# Antibody Fv designs against a betaproteobacterial plasmid stabilization protein

The target is a plasmid stabilization protein from Betaproteobacteria: MPSIKYSAQAIADLKRLHDFLATLDKDVAKRAVSVIRDALQKIAIMPERFRPVEDKMYHREVIIDFGSSGYIARFRHVSNGDITIARIKHQKEDDFR

The starting Fv has heavy (HC) and light (LC) chains, each numbered sequentially: VH: QVQLQQPGAELVKPGASVKMSCKASGYTFTDDDMTWVKQRPGQGLEWIGDIIPSYGKANYNEKFKSKATLTVDTSSSTAYMQLRSLTSEDSAVYYCARQMYFDEFGTIGMDYWGQGTSVTVSS VL: DIVLTQSPVSLAVSLGQRATISCRASESLIDSFFDDLYWYQQKPGQAPKLLIYRASNLASGIPARFSGSGSRTDFTLTIHPVEADDVATYYCQQDFKTPETFGGGTKLEIK

Folding the sequences together gives this model.
Amino acid sequence: MPSIKYSAQAIADLKRLHDFLATLDKDVAKRAVSVIRDALQKIAIMPERFRPVEDKMYHREVIIDFGSSGYIARFRHVSNGDITIARIKHQKEDDFR
Amino acid sequence: QVQLQQPGAELVKPGASVKMSCKASGYTFTDDDMTWVKQRPGQGLEWIGDIIPSYGKANYNEKFKSKATLTVDTSSSTAYMQLRSLTSEDSAVYYCARQMYFDEFGTIGMDYWGQGTSVTVSS
Amino acid sequence: DIVLTQSPVSLAVSLGQRATISCRASESLIDSFFDDLYWYQQKPGQAPKLLIYRASNLASGIPARFSGSGSRTDFTLTIHPVEADDVATYYCQQDFKTPETFGGGTKLEIK
């Protein structure tokens, strides 16, 4: 199975998402990071099943549920290569378009 | 090089307040949380709370919520803790510590500590 | 609150031998694949220093003779071989649930 790496931008995205929730509830913020991480580890199981991003070669999206909302992650996967998590956002953010 | 500079000692009277500083350098202040820890003489460590510098929002141990107020001044890369209504039970060393390095697993512990401010409450 | 119970309260170990320090949590600290359990060393008159993060990961600049093991509720810090510089008090700490808490500490002395 391919390995999963996080880009510097994805780590910064995780911190941003964590910090927003931590202003409300530190334990919820910690749980959200855990849920995101666990979901992203599962991408290595048949990464081709995830929806391609039309304007970005080798990029796909995964939707991650958390409570009543969720997150969207974009990853890059070249055939037979490793997976790089490129960006992560909350579903209600307008980035990635 | 990361440094957290704290004043060494504060002598205060019962019932008064004290505000102590923790000046950070060697990293981007808003990248990491700042944690405050109490240690009474010859005793263990107690978590007071932490503060998220970019938001200026603190999380408190309920035990300290009526005693401590955590703030930051991001323009000077300085965290502050104010202790109010001081009693002899507040005599302790107070540390600030960086809750450091956000990787894909979250924070990785308190990796740099100030040298502590010794607060002595005496009449 | 999660209570961390360290044992022993103190121990004396001969130079070159193995020191073993236990930390027991009142509830499981596991977060998926990681335990939110940390170890700190505090020498007299000094601030604590991070040794081990997430139960078993060696912090930057810490000698390999320090190691952490365990999972869920039972954790161990091992120092082998013990050196004179290791005279200190050792604390476990959890960051699994607010409030963060520390163990009561274990004082290591050279026999």
């Amino acid at each position: 199975m391919p390995s999963i790496k996080y880009s510097a931008q994805a780590i910064a995205d995780l911190k941003r998402l964590h910090d927003f929730l931590a202003t409300l509830d530190k334990d919820v913020a910690k749980r959200a990071v855990s849920v995101i991480r666990d979901a992203l580890q599962k991408i290595a199981i048949m990464p081709e099943r995830f929806r391609p991003v039309e304007d970005k070669m080798y990029h796909r999206e995964v939707i991650i549920d958390f409570g009543s909302s969720g997150y969207i992650a974009r990853f890059r996967h070249v055939s037979n290569g490793d997976i790089t998590i490129a960006r992560i956002k909350h579903q209600k953010e307008d980035d990635f378009r | 090089q990361v440094q957290l500079q704290q004043p060494g000692a504060e002598l205060v009277k019962p019932g008064a307040s004290v505000k102590m500083s923790c000046k950070a350098s060697g990293y981007t202040f808003t990248d990491d949380d700042m944690t405050w820890v109490k240690q009474r003489p010859g005793q263990g460590l107690e978590w007071i709370g932490d503060i998220i510098p970019s938001y200026g929002k603190a999380n408190y141990n309920e035990k300290f919520k009526s005693k401590a107020t955590l703030t930051v001044d991001t323009s000077s890369s300085t965290a502050y803790m104010q202790l109010r209504s001081l009693t002899s039970e507040d005599s302790a060393v107070y540390y600030c510590a960086r809750q450091m390095y956000f990787d894909e697993f979250g924070t990785i512990g308190m990796d740099y500590w100030g040298q502590g401010t010794s607060v002595t409450v005496s009449s | 609150d999660i209570v961390l119970t360290q044992s022993p309260v103190s121990l004396a170990v001969s130079l070159g031998q193995r020191a073993t320090i236990s930390c027991r949590a009142s509830e499981s600290l596991i977060d998926s694949f990681f335990d939110d359990l940390y170890w700190y060393q505090q020498k007299p008159g000094q601030a604590p220093k991070l040794l081990i993060y997430r139960a078993s990961n060696l912090a930057s600049g810490i000698p390999a003779r320090f190691s952490g093991s365990g999972s869920r509720t039972d954790f161990t810090l091992t120092i082998h071989p013990v050196e004179a510089d290791d005279v200190a008090t050792y604390y476990c700490q959890q960051d699994f649930k607010t409030p963060e808490t520390f163990g009561g500490g274990t004082k290591l002395e050279i026999k």

All structures are computer models, and every effect on binding is predicted from them rather than measured.

## 1. LC Phe33Gln

LC Phe33, in CDR-L1, only grazes target Asp38. Replacing it with glutamine is expected to enhance affinity, and this design becomes the running best. Gln33 makes no persistent contact here, and LC Phe34 loses its packing against target Arg37. The contacts do not explain the gain, although a polar amide may suit this charged surface better than a largely unused aromatic ring.

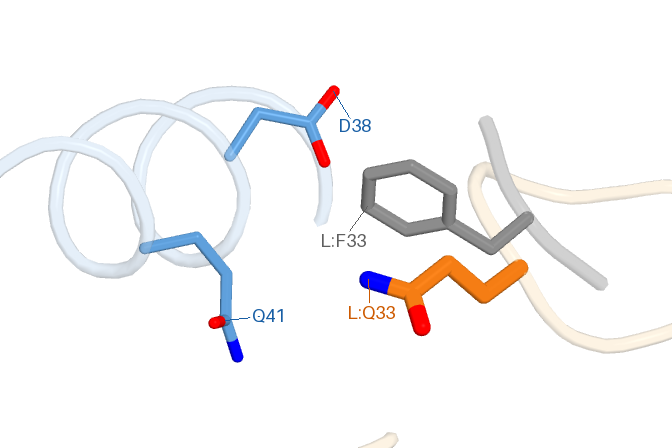
LC Phe33Gln is shown with target Asp38 and Gln41, with the old side chain in gray, the new one in orange and target residues in blue. Throughout, dashed lines are the polar contacts of just the one model drawn; a bond that most other predictions lack is treated as absent in the text.

## 2. LC Thr98Tyr

In CDR-L3, LC Thr98 hydrogen-bonds to target Asp27 through both side chain and backbone. With tyrosine here, computed binding goes down, and threonine stays. The backbone bond survives, and both Tyr98 and HC Asp50 lie against target Lys26, but the side-chain bond disappears, as does the salt bridge from LC Glu100 to Lys26. The ring probably cannot replace a short, well-placed hydroxyl.

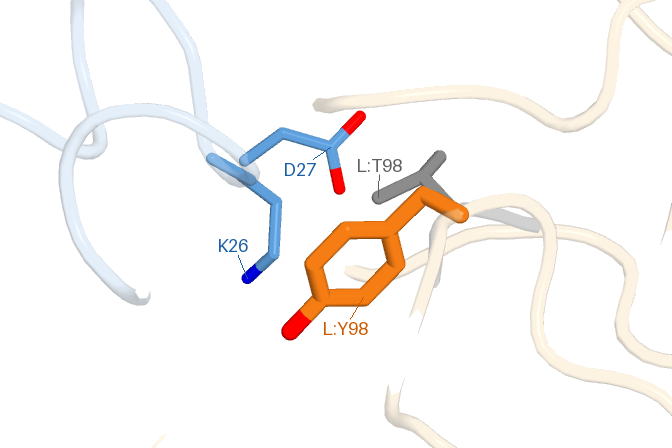
LC Thr98Tyr is shown with target Lys26 and Asp27.

## 3. HC Phe102Val

HC Phe102, in CDR-H3, rests against Leu14, Lys15 and His18 on a target helix. Substitution with valine is computed to be favorable and is carried forward. Val102 merely brushes target Ile11, but HC Tyr101 now reaches target His18 and HC Glu104 meets target Arg37. Removing the ring plausibly lets neighboring loop residues settle more closely.

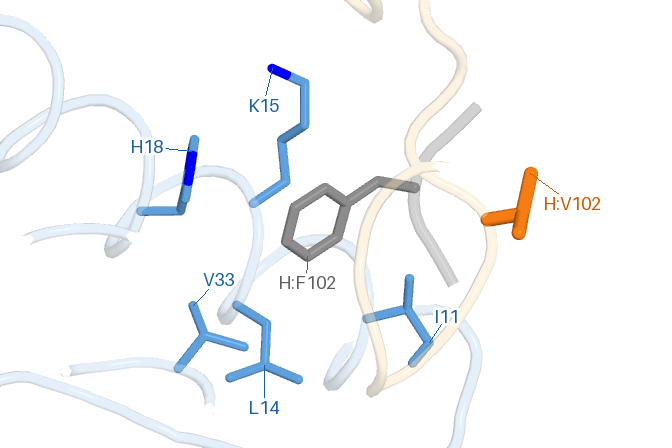
HC Phe102Val is shown with target Ile11, Leu14, Lys15, His18 and Val33.

## 4. HC Asp103Leu

The next CDR-H3 residue, HC Asp103, has only marginal contact with target Ile11. Leucine is expected to reduce affinity, leaving the running best unchanged. It does engage target Tyr6, Ile11 and Leu14, yet HC Tyr101 loses target Lys15, and HC Glu104 and Phe105 both lose target Arg37. That arginine also ends up near the like-charged LC Arg54. The new hydrophobic contact seems to come at the expense of the rest of the loop.

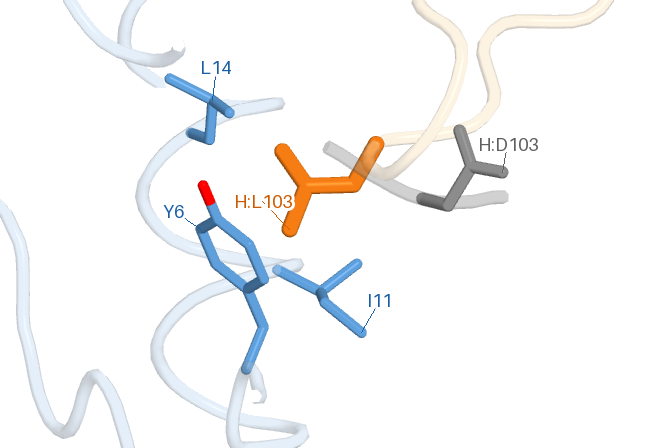
HC Asp103Leu is shown with target Tyr6, Ile11 and Leu14.

## 5. HC Tyr55Pro

HC Tyr55, in CDR-H2, lies across target Asp19, Phe20 and Thr23. On substitution with proline, computed binding drops sharply, and the design is set aside. Pro55 retains only Thr23. Losing the broad aromatic face against this helix is the likely cause, though proline may also distort the loop.

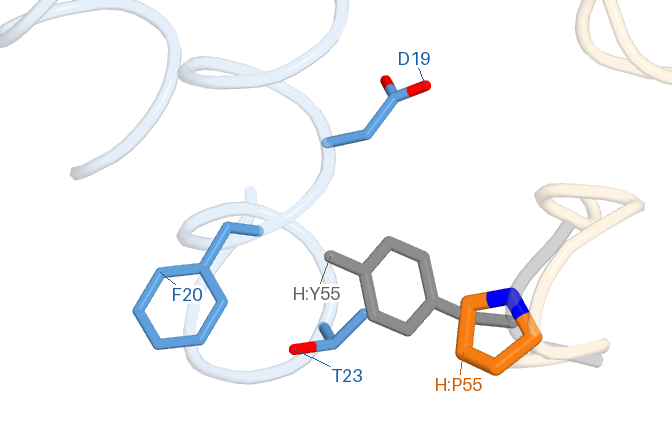
HC Tyr55Pro is shown with target Asp19, Phe20 and Thr23.

## 6. LC Phe34Tyr

In the running best, LC Phe34 of CDR-L1 just skims target Arg37. Changing it to tyrosine is computed to be unfavorable, so phenylalanine remains. Tyr34 has no lasting contact with the target. The added hydroxyl apparently finds no partner there, but so small a change in contacts does not fully account for the result.

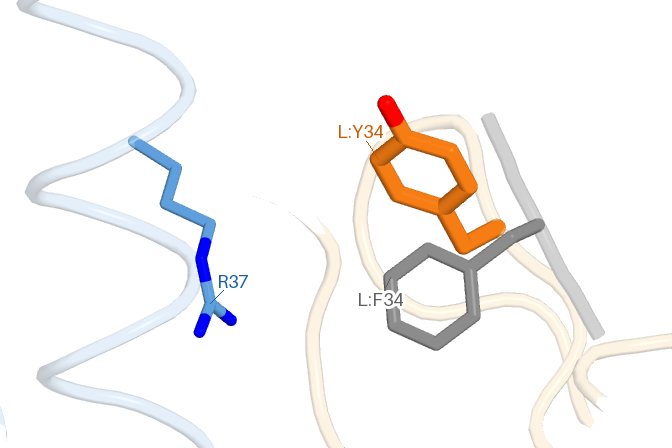
LC Phe34Tyr is shown with target Arg37.

## 7. HC Glu104Pro

HC Glu104, in CDR-H3, sits against target Tyr6, a strand residue, and Arg37, on a helix. Proline is expected to reduce affinity and is not adopted. It keeps Tyr6 but gives up Arg37, while LC Asp36 gains packing against target Lys30. A long acidic side chain probably suits the arginine better than a short, rigid ring.

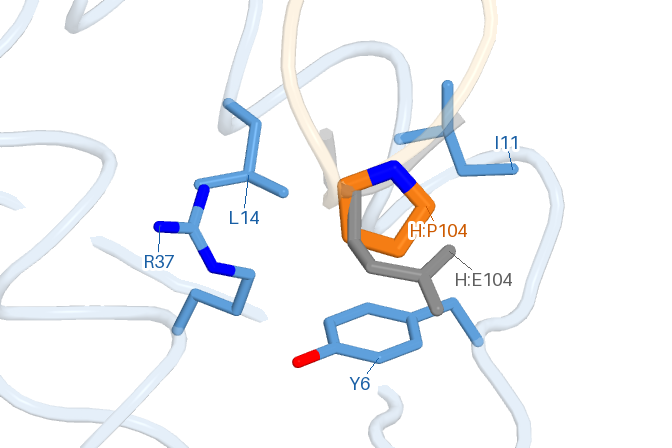
HC Glu104Pro is shown with target Tyr6, Ile11, Leu14 and Arg37.

## 8. HC Ile52Phe

In CDR-H2, HC Ile52 contacts target Asp19, Ala22 and Thr23. Computed binding goes down with phenylalanine, and isoleucine is retained. The ring keeps Asp19 and Ala22 but misses Thr23, despite which HC Asn59 gains a hydrogen bond to the Ala22 backbone. A compact, branched side chain appears to fit this helical surface better.

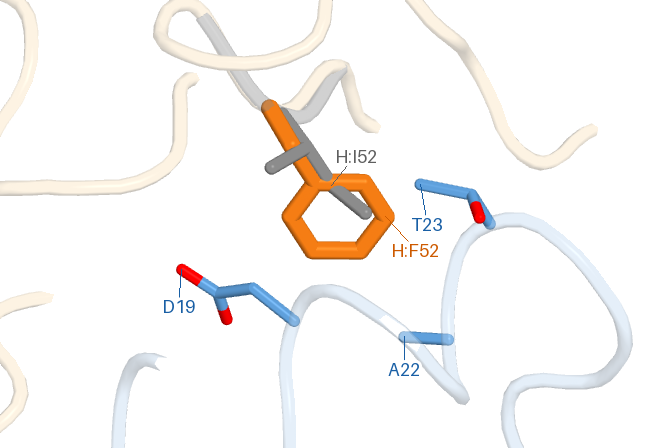
HC Ile52Phe is shown with target Asp19, Ala22 and Thr23.

## 9. LC Glu100Ala

LC Glu100, in CDR-L3, forms a salt bridge with target Lys26. Shortening it to alanine leaves computed binding about level, and the running best stands. Ala100 does not reach the target, so the bridge seems dispensable, perhaps because HC Asp50 also pairs with this lysine.

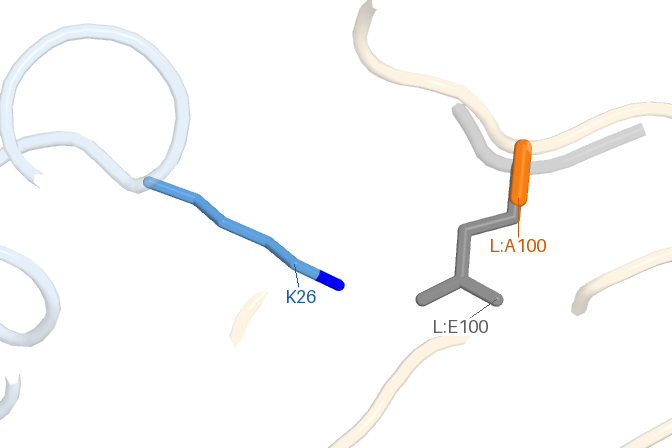
LC Glu100Ala is shown with target Lys26.

## 10. HC Tyr101Trp

HC Tyr101, in CDR-H3, covers target Ile11, Leu14, Lys15 and His18. Tryptophan is expected to enhance affinity, giving a new running best. Trp101 holds Leu14, Lys15 and His18 but not Ile11, and LC Asp95 gains a salt bridge to target Lys26. The larger indole may cover the leucine, the lysine's aliphatic stem and the histidine ring more effectively.

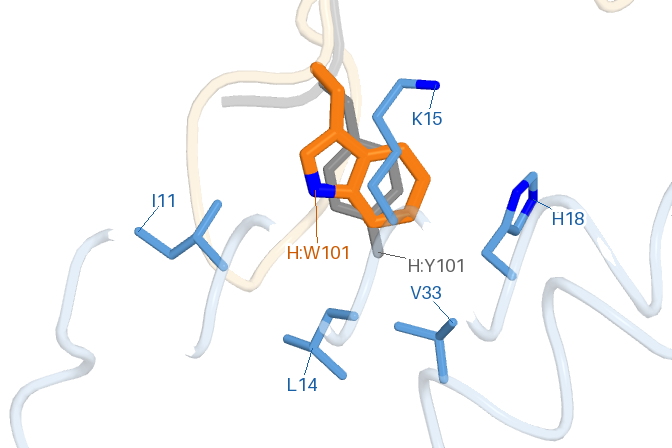
HC Tyr101Trp is shown with target Ile11, Leu14, Lys15, His18 and Val33.

## 11. LC Asp95Ala

LC Asp95, in CDR-L3, forms salt bridges with target Lys26 and Lys30, plus a backbone hydrogen bond to Lys30. Alanine is computed to be roughly neutral and is not carried forward. It keeps only a faint contact with Lys30, which picks up a bridge from LC Asp31. Other nearby acidic residues may make Asp95 redundant.

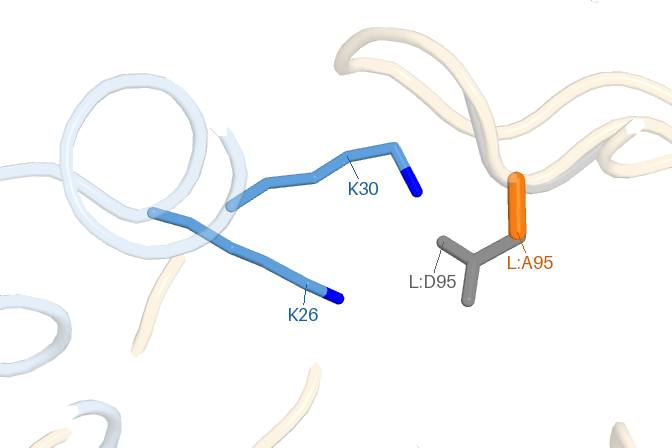
LC Asp95Ala is shown with target Lys26 and Lys30.

## 12. HC Phe105Glu

HC Phe105, in CDR-H3, lies against target Arg37. Substitution with glutamate is computed to be unfavorable, so the running best holds. Despite its complementary charge, Glu105 scarcely meets the arginine, and LC Phe34 gains contact with it instead. This position likely needs a flat aromatic surface against Arg37 more than a negative charge.

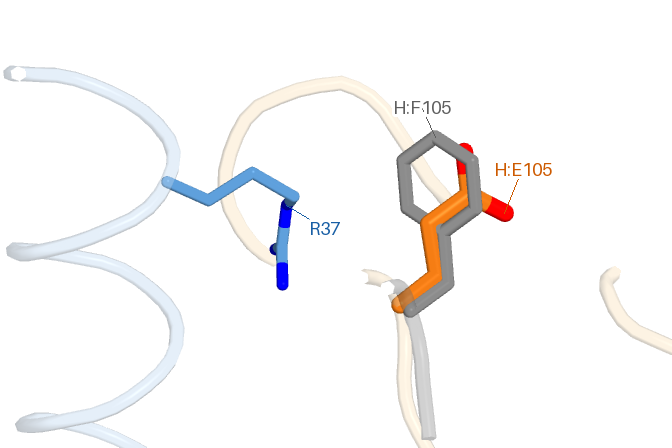
HC Phe105Glu is shown with target Arg37.

## 13. LC Asp95Val

LC Asp95, still paired with target Lys26 and Lys30, is now replaced with valine. No real change in affinity is expected, and aspartate stays. Val95 only grazes Lys30. Elsewhere, HC Asp33 bridges to target Lys15, HC Trp101 reaches target Val33, and LC Thr98 leans against Lys26. Together with the alanine design, this suggests that the interface can absorb the loss of this charge.

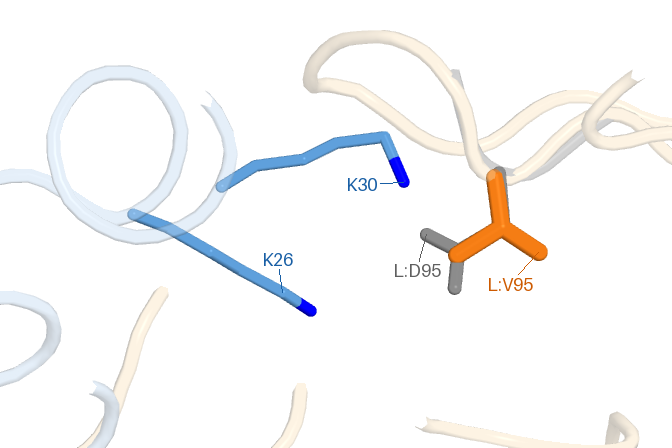
LC Asp95Val is shown with target Lys26 and Lys30.

## 14. HC Asn59Val

HC Asn59, in CDR-H2, rests against target Lys26. With valine, computed binding is essentially unchanged, and the substitution is not kept. Val59 preserves the contact, suggesting that the amide is not required. HC Asp33 gains a bridge to target Lys15, possibly offsetting the loss of the HC Asp31 backbone bond to Lys15 and the HC Ile52 contact with target Ala22.

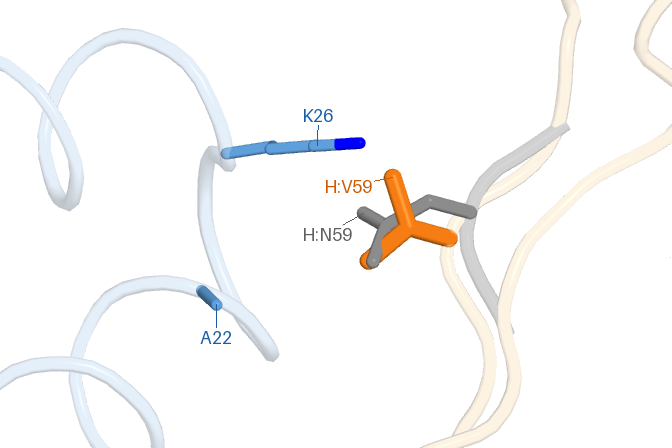
HC Asn59Val is shown with target Ala22 and Lys26.

## 15. LC Phe96Trp

In CDR-L3, LC Phe96 makes slight contact with target Lys30. Tryptophan is computed to make little difference, so the running best remains. The larger ring lies more fully against Lys30, but LC Asp95 loses its bridge to that lysine. One interaction appears simply to replace another.

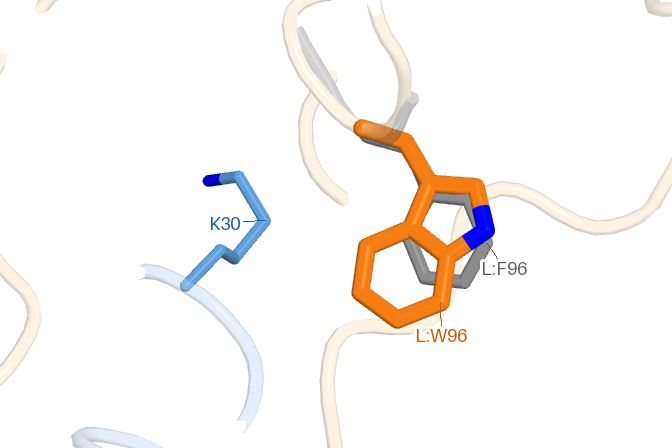
LC Phe96Trp is shown with target Lys30.

## 16. HC Thr30Ser

HC Thr30, in CDR-H1, sits at the fringe of target Lys15. Serine leaves the expected affinity about the same and is not adopted. Ser30 makes no consistent contact, and the removed methyl group probably contributed little.

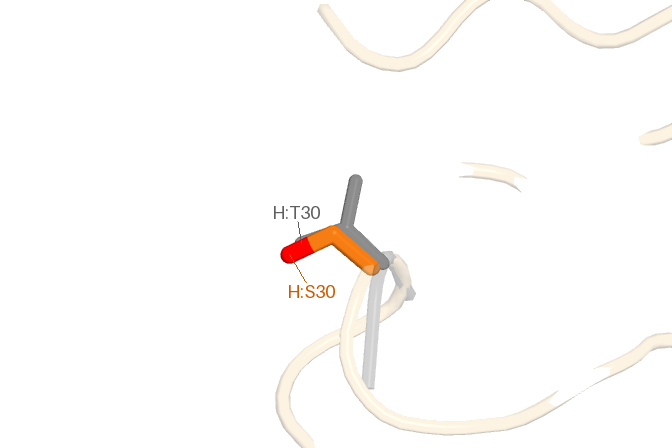
The HC Thr30Ser substitution is shown with no target residue near enough to be drawn.

## The final design and the target's preferences

Design 10 is the best overall, combining LC Phe33Gln, HC Phe102Val and HC Tyr101Trp. Its predicted binding is far better than that of the starting Fv, and its interface is modelled with confidence. In this model, LC Gln33 hydrogen-bonds to target Asp38.

Its sequence is: VH: QVQLQQPGAELVKPGASVKMSCKASGYTFTDDDMTWVKQRPGQGLEWIGDIIPSYGKANYNEKFKSKATLTVDTSSSTAYMQLRSLTSEDSAVYYCARQMWVDEFGTIGMDYWGQGTSVTVSS VL: DIVLTQSPVSLAVSLGQRATISCRASESLIDSQFDDLYWYQQKPGQAPKLLIYRASNLASGIPARFSGSGSRTDFTLTIHPVEADDVATYYCQQDFKTPETFGGGTKLEIK

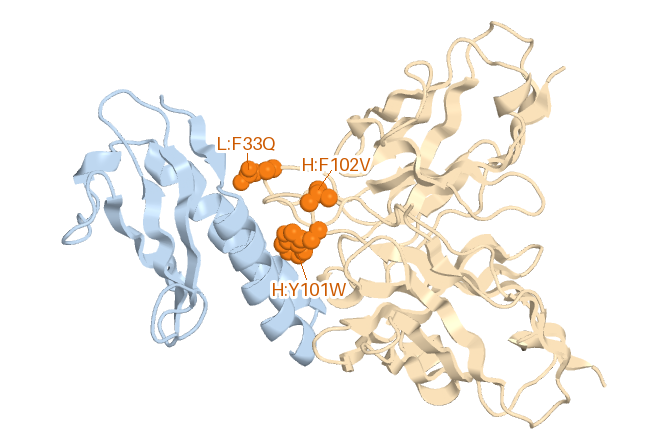
The final complex is shown with the target in pale blue, the binder in pale orange and the side chains that differ from the start as orange spheres.

The predictions favor aromatic side chains lying along the target's helices: HC Trp101 on Leu14, Lys15 and His18, HC Tyr55 on Asp19, Phe20 and Thr23, and HC Phe105 on Arg37. Beside them, they favor compact, branched residues at HC 52 and 102, aspartate at HC 103 and glutamate at HC 104. On the light chain, they favor threonine at 98 for target Asp27, glutamine at 33 near target Asp38, and phenylalanine over tyrosine at 34.

Acidic binder residues surround target Lys26 and Lys30, although LC Asp95 and Glu100 each appear individually dispensable. The polar contacts of HC Asp50 and LC Asp31, Ser32 and Asp36 persist but are untested. The predictions disfavor proline at HC 55 above all, and also proline at HC 104, glutamate at HC 105, leucine at HC 103, and bulky rings at HC 52 or LC 98.